Scientist: What chemical problem does this site on the Streptomyces DUF6406 domain-containing protein pose?

Colleague: Its strands mix long, charged side chains with small hydrophobic patches, beside loops with exposed backbone. A binder has to cover the greasy parts without stranding the polar ones. All structures and outcomes here are computed, not measured, with each effect judged by comparing predicted interfaces.

Scientist: The target sequence is MAGGVSVSYWLGEKTHQESLYDDWVNSMAAEVLLRNGVPAKRDGVRFIVRSVHLPEGLPVSVDLVVVTDQERDHLLGIGDTFPVREETWVLDRVENLPTLDWRVVLRKVE

The starting binder is NVIEFMEEWFGEHGEDFYNLAESEPVRKLYEEALSDNPSDEVIREFYAEIVRQFAESEGISEKTVEYVLNAPGFLNVGKKVVEALKKEQ

The predicted pose of the binder on its target:
Amino acid sequence: MAGGVSVSYWLGEKTHQESLYDDWVNSMAAEVLLRNGVPAKRDGVRFIVRSVHLPEGLPVSVDLVVVTDQERDHLLGIGDTFPVREETWVLDRVENLPTLDWRVVLRKVE
Amino acid sequence: NVIEFMEEWFGEHGEDFYNLAESEPVRKLYEEALSDNPSDEVIREFYAEIVRQFAESEGISEKTVEYVLNAPGFLNVGKKVVEALKKEQ
Repeated sequence: MAGGVSVSYWLGEKTHQESLYDDWVNSMAAEVLLRNGVPAKRDGVRFIVRSVHLPEGLPVSVDLVVVTDQERDHLLGIGDTFPVREETWVLDRVENLPTLDWRVVLRKVE
Repeated sequence: NVIEFMEEWFGEHGEDFYNLAESEPVRKLYEEALSDNPSDEVIREFYAEIVRQFAESEGISEKTVEYVLNAPGFLNVGKKVVEALKKEQ
């Protein structure tokens, strides 16, 4: 089972509905979910959330570390972009705040 | 199973985290963490050593690792790792 998600859903014969499904799946596959206290690796790139800041009455900000051949830090608000090698990524959202089970979602910009 | 859990949480290299959990540097902590009633300290140190070994192999700085080890949810993740490993027993 490749990629940790059930790929059996993608292997069917293509139709118009399946083409729309493929577009939906490709969009989801371009996302990286980062959990509190968990470093992640995707396609050789390592992502670490150092902290999530949610001051009362202010927008959330995320202190993100991206590791390729070198380590780079980014302080991001929702919708801010950052480079990963030759690609552009965006801080798409932060879910489940203010709980300890928050999730940071990064998305590759197509 | 534990491999699927690790892949969901740690990404495409979840199996690497599982292999790290059984490595020589981690094995004593592994045995203590899988005991009948492990302390929070044992669970934390077990998961911390897994993260340290991963960071060492992936070139993640010690300073960045320190933030992960001190994250408020860190112990909770360690508990989930131990629970998953016990289910594989």

What does Glu7Pro + Phe54Ala do to that binder?

Colleague: Glu7 has no steady target contact, while Phe54 rests against the target's Pro39 and Lys41. Predicted affinity falls sharply, and no reliable binding arrangement emerges. Proline may disrupt the first helix and alanine may leave a cavity, but their effects cannot be separated.

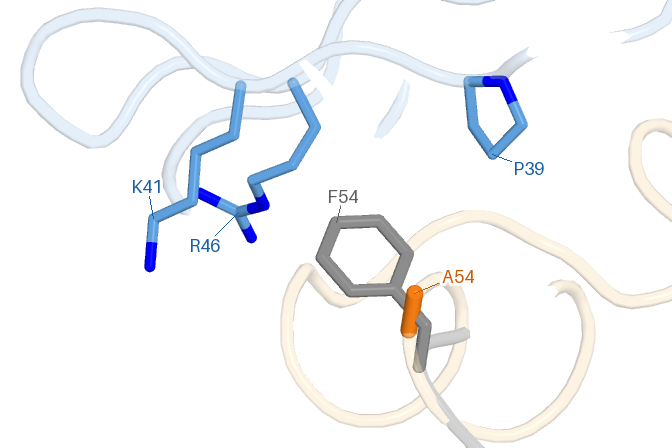
Phe54Ala near the target's Pro39, Lys41 and Arg46, with the old side chain gray, the new one orange and target residues blue. Throughout, dashed lines are the polar contacts of just the one model drawn; the text goes by what most predictions agree on, which may be fewer bonds.

Scientist: And Val51Phe + Ser61Val?

Colleague: Val51 grazes the target's Pro39, and Ser61 hydrogen-bonds to the target's Glu71 through both backbone and side chain. The calculation strongly disfavors the pair and cannot place the binder with confidence. Valine lacks serine's hydroxyl, and phenylalanine may be too bulky; either could be responsible.

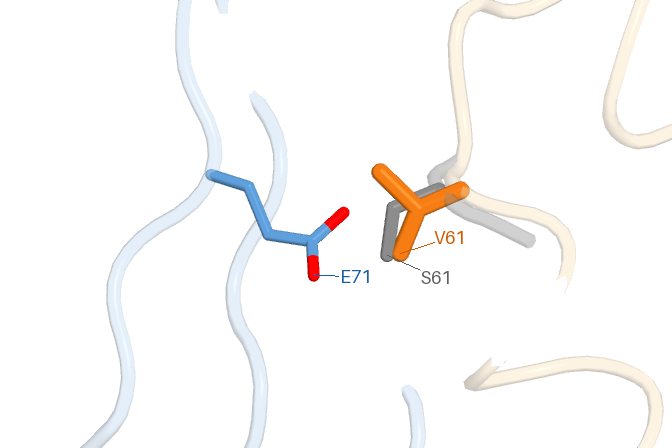
Ser61Val beside the target's Glu71.

Scientist: What about Ile60Leu + Val68Ile?

Colleague: Ile60 lies against the target's Arg46 and Ile48, and Val68 against its Gly37. The design is predicted to be highly deleterious, with no dependable docking. Both substitutions stay hydrophobic, so shape probably matters at one or both positions.

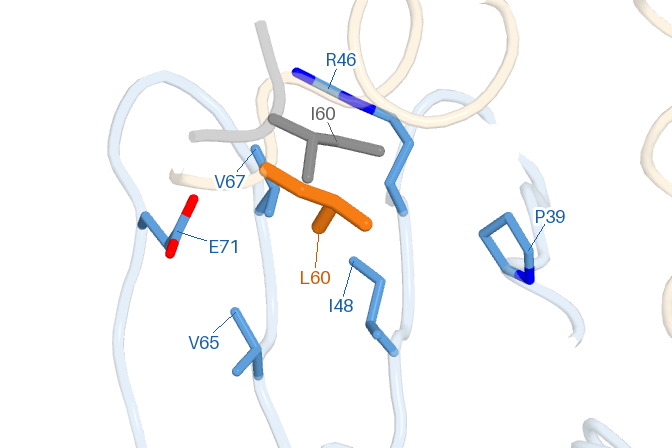
Ile60Leu among the target's Arg46, Ile48, Val65 and Val67.

Scientist: How does Glu58Gln fare?

Colleague: Glu58 packs against the target's Lys41 and Arg46, forms salt bridges with both, and shares a backbone hydrogen bond with Arg46. Predicted affinity drops steeply, leaving the binder's position uncertain. Glutamine keeps the size but loses the charge, which suggests that this basic patch needs an acidic partner.

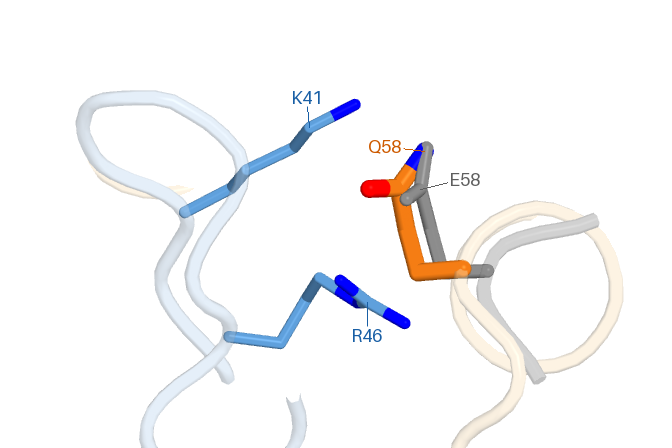
Glu58Gln with the target's Lys41 and Arg46.

Scientist: And Val68Phe?

Colleague: Val68, in the fifth helix, sits on the target's Gly37. This substitution is heavily disfavored by the calculation, and no convincing complex forms. Packing against glycine means approaching the backbone closely, so a ring probably has no room. The earlier design containing isoleucine here fits that reading.

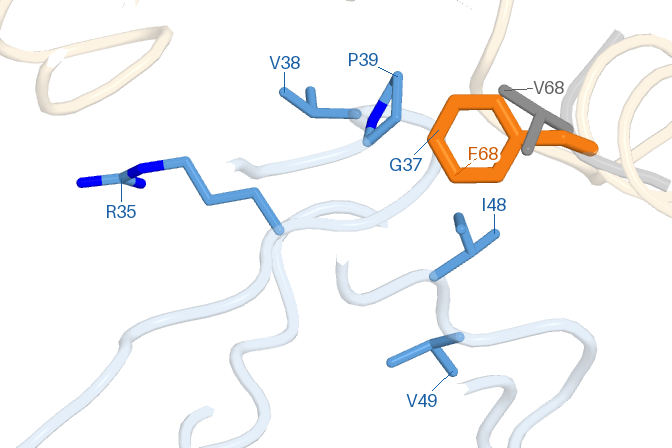
Val68Phe near the target's Gly37, Val38 and Pro39.

Scientist: What happens with His13Ala?

Colleague: His13, in the second helix, leans on the target's Lys41. Predicted affinity rises greatly, making this the best design so far. Ala13 still touches Lys41, while the binder's Phe54 leaves the target's Pro39 and its Lys63 approaches the like-charged target Arg50. Those shifts don't explain the gain, but a smaller, helix-friendly residue may let the binder settle better around Lys41.

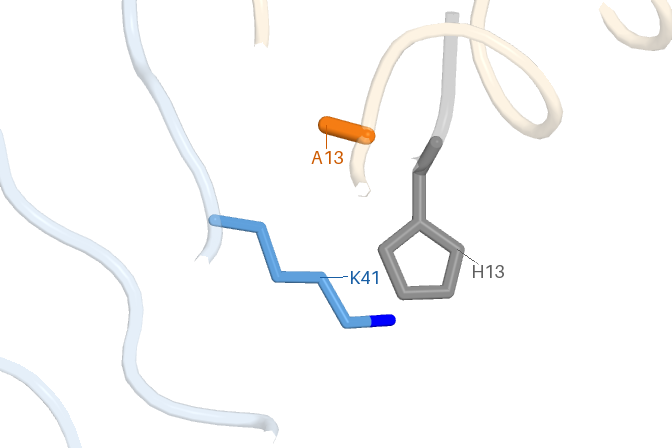
His13Ala beside the target's Lys41.

Scientist: With Ala13 carried forward, what does Phe10Ile + Phe54Val do?

Colleague: Phe10 covers the target's Val38 and makes a backbone-to-backbone hydrogen bond with its Lys41. Phe54 now rests on the target's Arg46. The calculation disfavors this design by a wide margin. Ile10 has no steady contact, Val54 only brushes Arg46, and the binder's Glu8 and Trp9 abandon the target's Arg35 for other partners. Smaller, branched side chains may fail to hold the interface in register, though neither is tested alone.

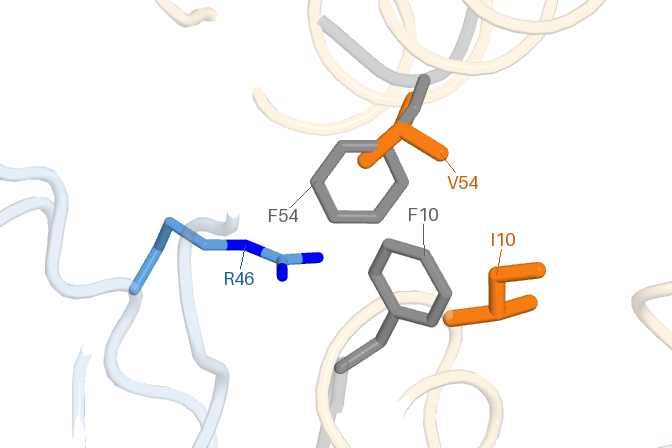
Phe10Ile + Phe54Val, with the target's Arg46.

Scientist: And Glu12Leu + Asp16Ala?

Colleague: Glu12 packs on the target's Lys41 and Arg42 and hydrogen-bonds to its backbone at Lys41, Asp43 and Gly44, despite Asp43's like charge. Asp16 forms a salt bridge with that lysine. Predicted affinity plunges, and the binder has no trustworthy placement. Nonpolar side chains cannot replace carboxylate interactions, which probably outweigh the repulsion from Asp43.

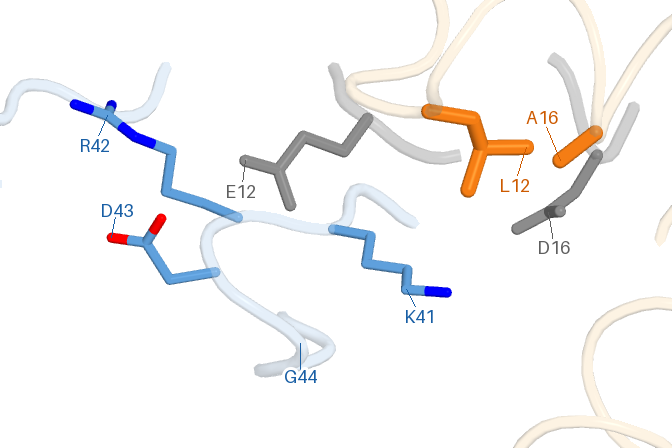
Glu12Leu + Asp16Ala near the target's Lys41, Arg42, Asp43 and Gly44.

Scientist: What about Phe54Leu + Tyr67Arg?

Colleague: Phe54 lies on the target's Arg46, and Tyr67 on its Arg50. The pair is predicted to be deleterious. Both replacements keep those contacts, and Arg67 adds a hydrogen bond to the target's Ser51, but the binder's Glu58 loses its packing and backbone hydrogen bond with Arg46. Flat rings may suit these arginines better, and Arg67 also brings like charges together.

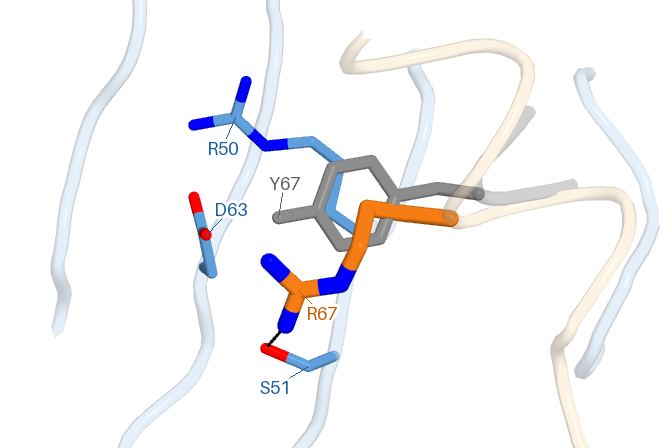
Tyr67Arg near the target's Arg50, Ser51 and Asp63.

Scientist: And Gly73Asn?

Colleague: Gly73, in the last helix, just brushes the target's Asn36. Predicted affinity is essentially unchanged. Asn73 packs against Asn36, while the binder's Ala13 loses touch with the target's Lys41. The added packing seems insufficient, and the substitution is not kept.

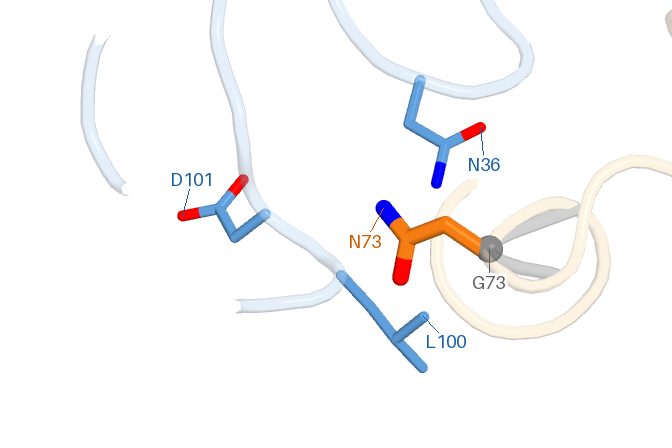
Gly73Asn near the target's Asn36, Leu100 and Asp101.

Scientist: What does Ala71Ser do?

Colleague: Ala71, in a binder loop, lightly touches the target's Asn36 and Gly37. The substitution is predicted to be neutral and is set aside. Serine hydrogen-bonds to Asn36 and the Gly37 backbone, but those bonds may only repay the cost of displacing water.

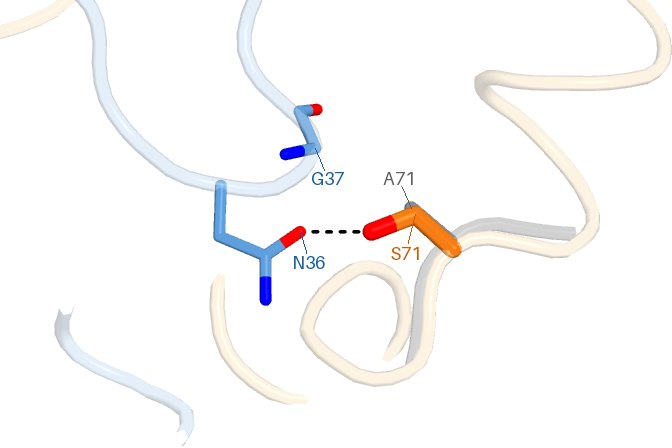
Ala71Ser beside the target's Asn36 and Gly37.

Scientist: And Trp9Glu + Ile60Val?

Colleague: Trp9 covers the target's Arg35 and Val38, while Ile60 meets its Arg46 and Ile48. The calculation comes down strongly against this design. Glu9 forms a salt bridge with Arg35, but the binder's Glu8 loses its own, and Val60 reaches only Ile48. The likely cost is hydrophobic packing surrendered for a salt bridge that merely changes hands.

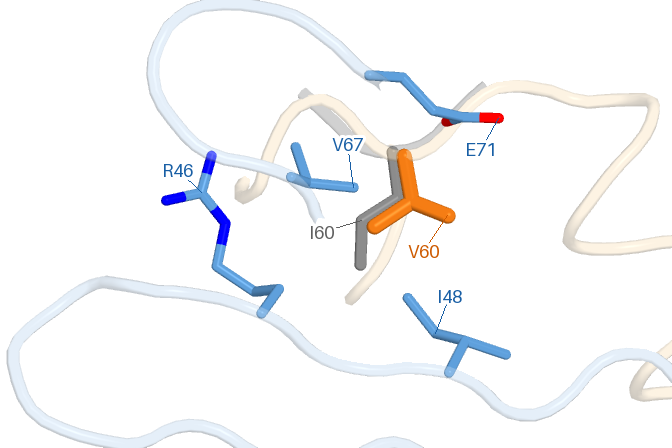
Ile60Val near the target's Arg46 and Ile48.

Scientist: How about Ala71Ser + Phe74Met?

Colleague: Ala71 skims the target's Asn36 and Gly37, and Phe74 skims Gly37 too. Predicted affinity holds level, so neither substitution is kept. Ser71 hydrogen-bonds to Asn36, while Met74 remains marginal, suggesting that the ring contributes little directly to the interface.

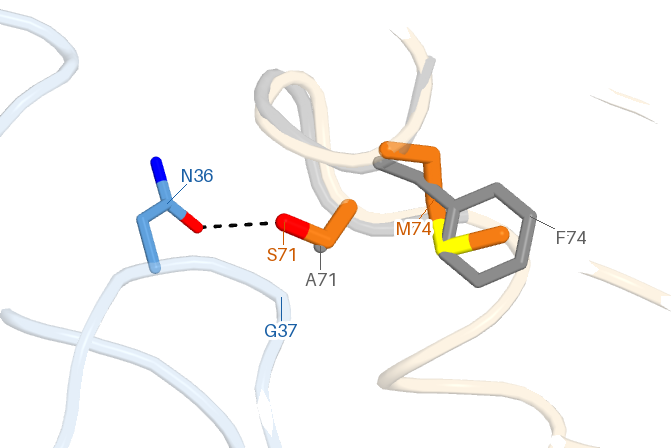
Ala71Ser + Phe74Met near the target's Asn36 and Gly37.

Scientist: And Ala71Ser + Gly73Asn?

Colleague: Both original residues make only glancing contact with the target's Asn36, as does Ala71 with its Gly37. The pair is favored by the calculation and becomes the best design so far. Ser71 hydrogen-bonds to Asn36, and Asn73 packs against it and now bonds to its backbone. The binder's Val68 also reaches the target's Pro39. Each substitution alone is predicted to be neutral, so they may cooperate in holding this loop.

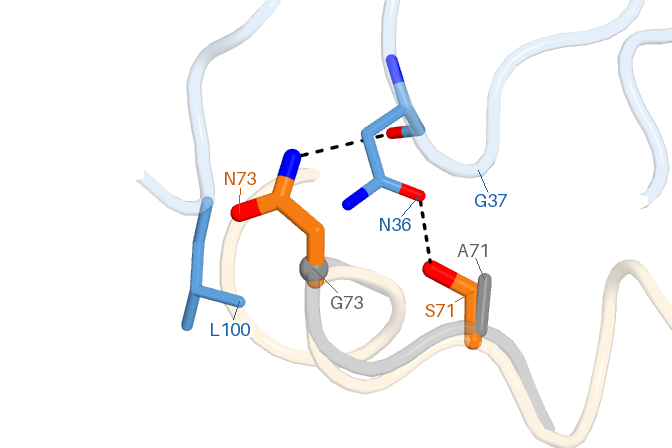
Ala71Ser + Gly73Asn with the target's Asn36, Gly37 and Leu100.

Scientist: Keeping those, what does Val77Ala do?

Colleague: Val77 rests on the target's Val38. Predicted affinity stays about the same, and valine is retained. Ala77 only grazes the loop from Asn36 to Val38. Elsewhere, the binder's Asp16 loses its salt bridge to the target's Lys41, while its Ala13 and Glu58 gain packing there, so small readjustments may compensate.

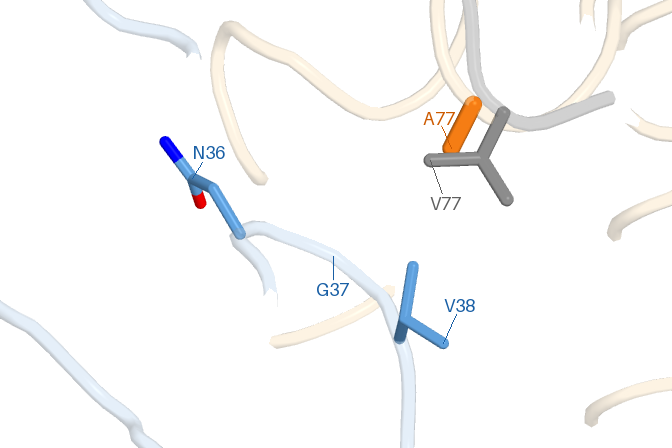
Val77Ala near the target's Asn36, Gly37 and Val38.

Scientist: And Ile50Leu + Glu88Ala?

Colleague: Neither of these helical binder residues has a steady target contact. The pair is predicted to be beneficial and gives the best design so far. The replacements don't contact the target either, though the binder's Phe10 gains a backbone hydrogen bond with target Arg42 and its Lys63 packs on target Arg50. Some packing on the target's Pro39 is lost. The contacts offer no clear explanation; better helix formation is one possibility.

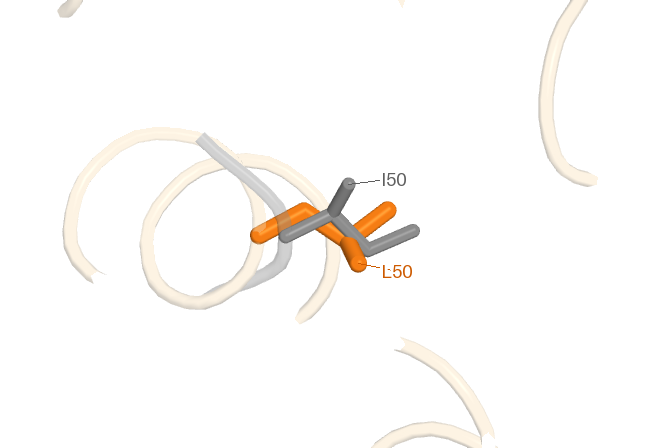
Ile50Leu, with no target residue close enough to be drawn.

Scientist: With both included, what about Glu8Asp?

Colleague: Glu8 forms a salt bridge with the target's Arg35. The calculation shows no real preference, so glutamate stays. The shorter Asp8 loses the bridge and only brushes the target's Arg42, suggesting that this ion pair is dispensable.

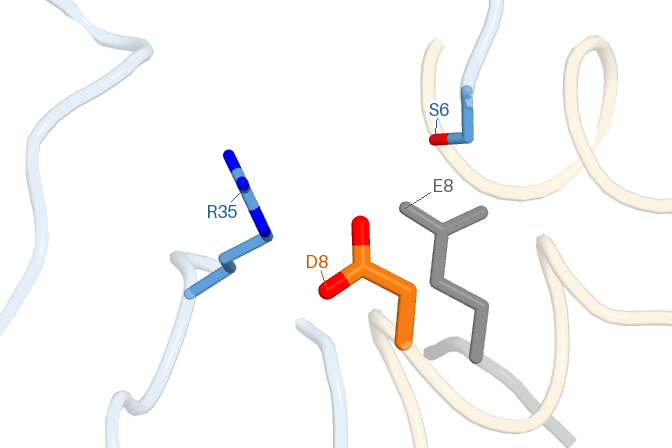
Glu8Asp near the target's Ser6 and Arg35.

Scientist: Which design is best overall?

Colleague: The one carrying His13Ala + Ile50Leu + Ala71Ser + Gly73Asn + Glu88Ala. It has a confidently modelled interface and much higher predicted affinity than the start.

Its sequence is NVIEFMEEWFGEAGEDFYNLAESEPVRKLYEEALSDNPSDEVIREFYAELVRQFAESEGISEKTVEYVLNSPNFLNVGKKVVEALKKAQ

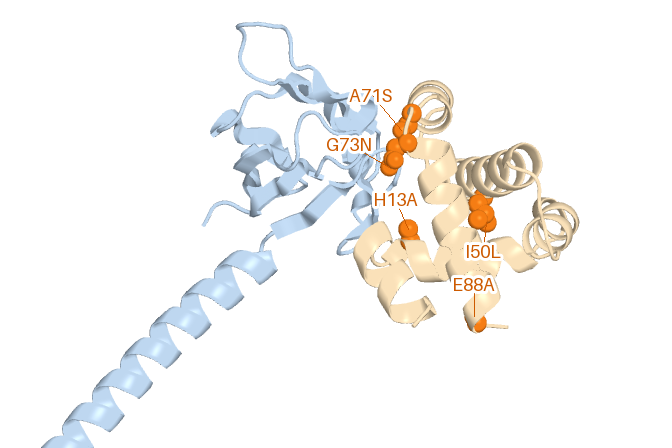
The final complex, with the target pale blue, the binder pale orange and side chains that differ from the start as orange spheres.

Scientist: So what does this target want from a binder?

Colleague: The predictions favor acidic side chains around the target's Lys41 and Arg46, most clearly the binder's Glu58, with Glu12 and Asp16 supported as a pair. They favor small alanine at binder position 13, compact Val68 against the target's Gly37, and Ser71 together with Asn73 to hydrogen-bond with the target's Asn36.

They also support keeping the binder's aromatic Trp9, Phe10, Phe54 and Tyr67, its Ile60 against the target's Ile48, and its Ser61 beside the target's Glu71, although these change only in pairs. Leu50 with Ala88 appears to help indirectly, while binder positions 8, 74 and 77 tolerate the substitutions tried. On these predictions, avoid neutralizing the acids facing Lys41, crowding Gly37, or trading broad hydrophobic packing for a salt bridge.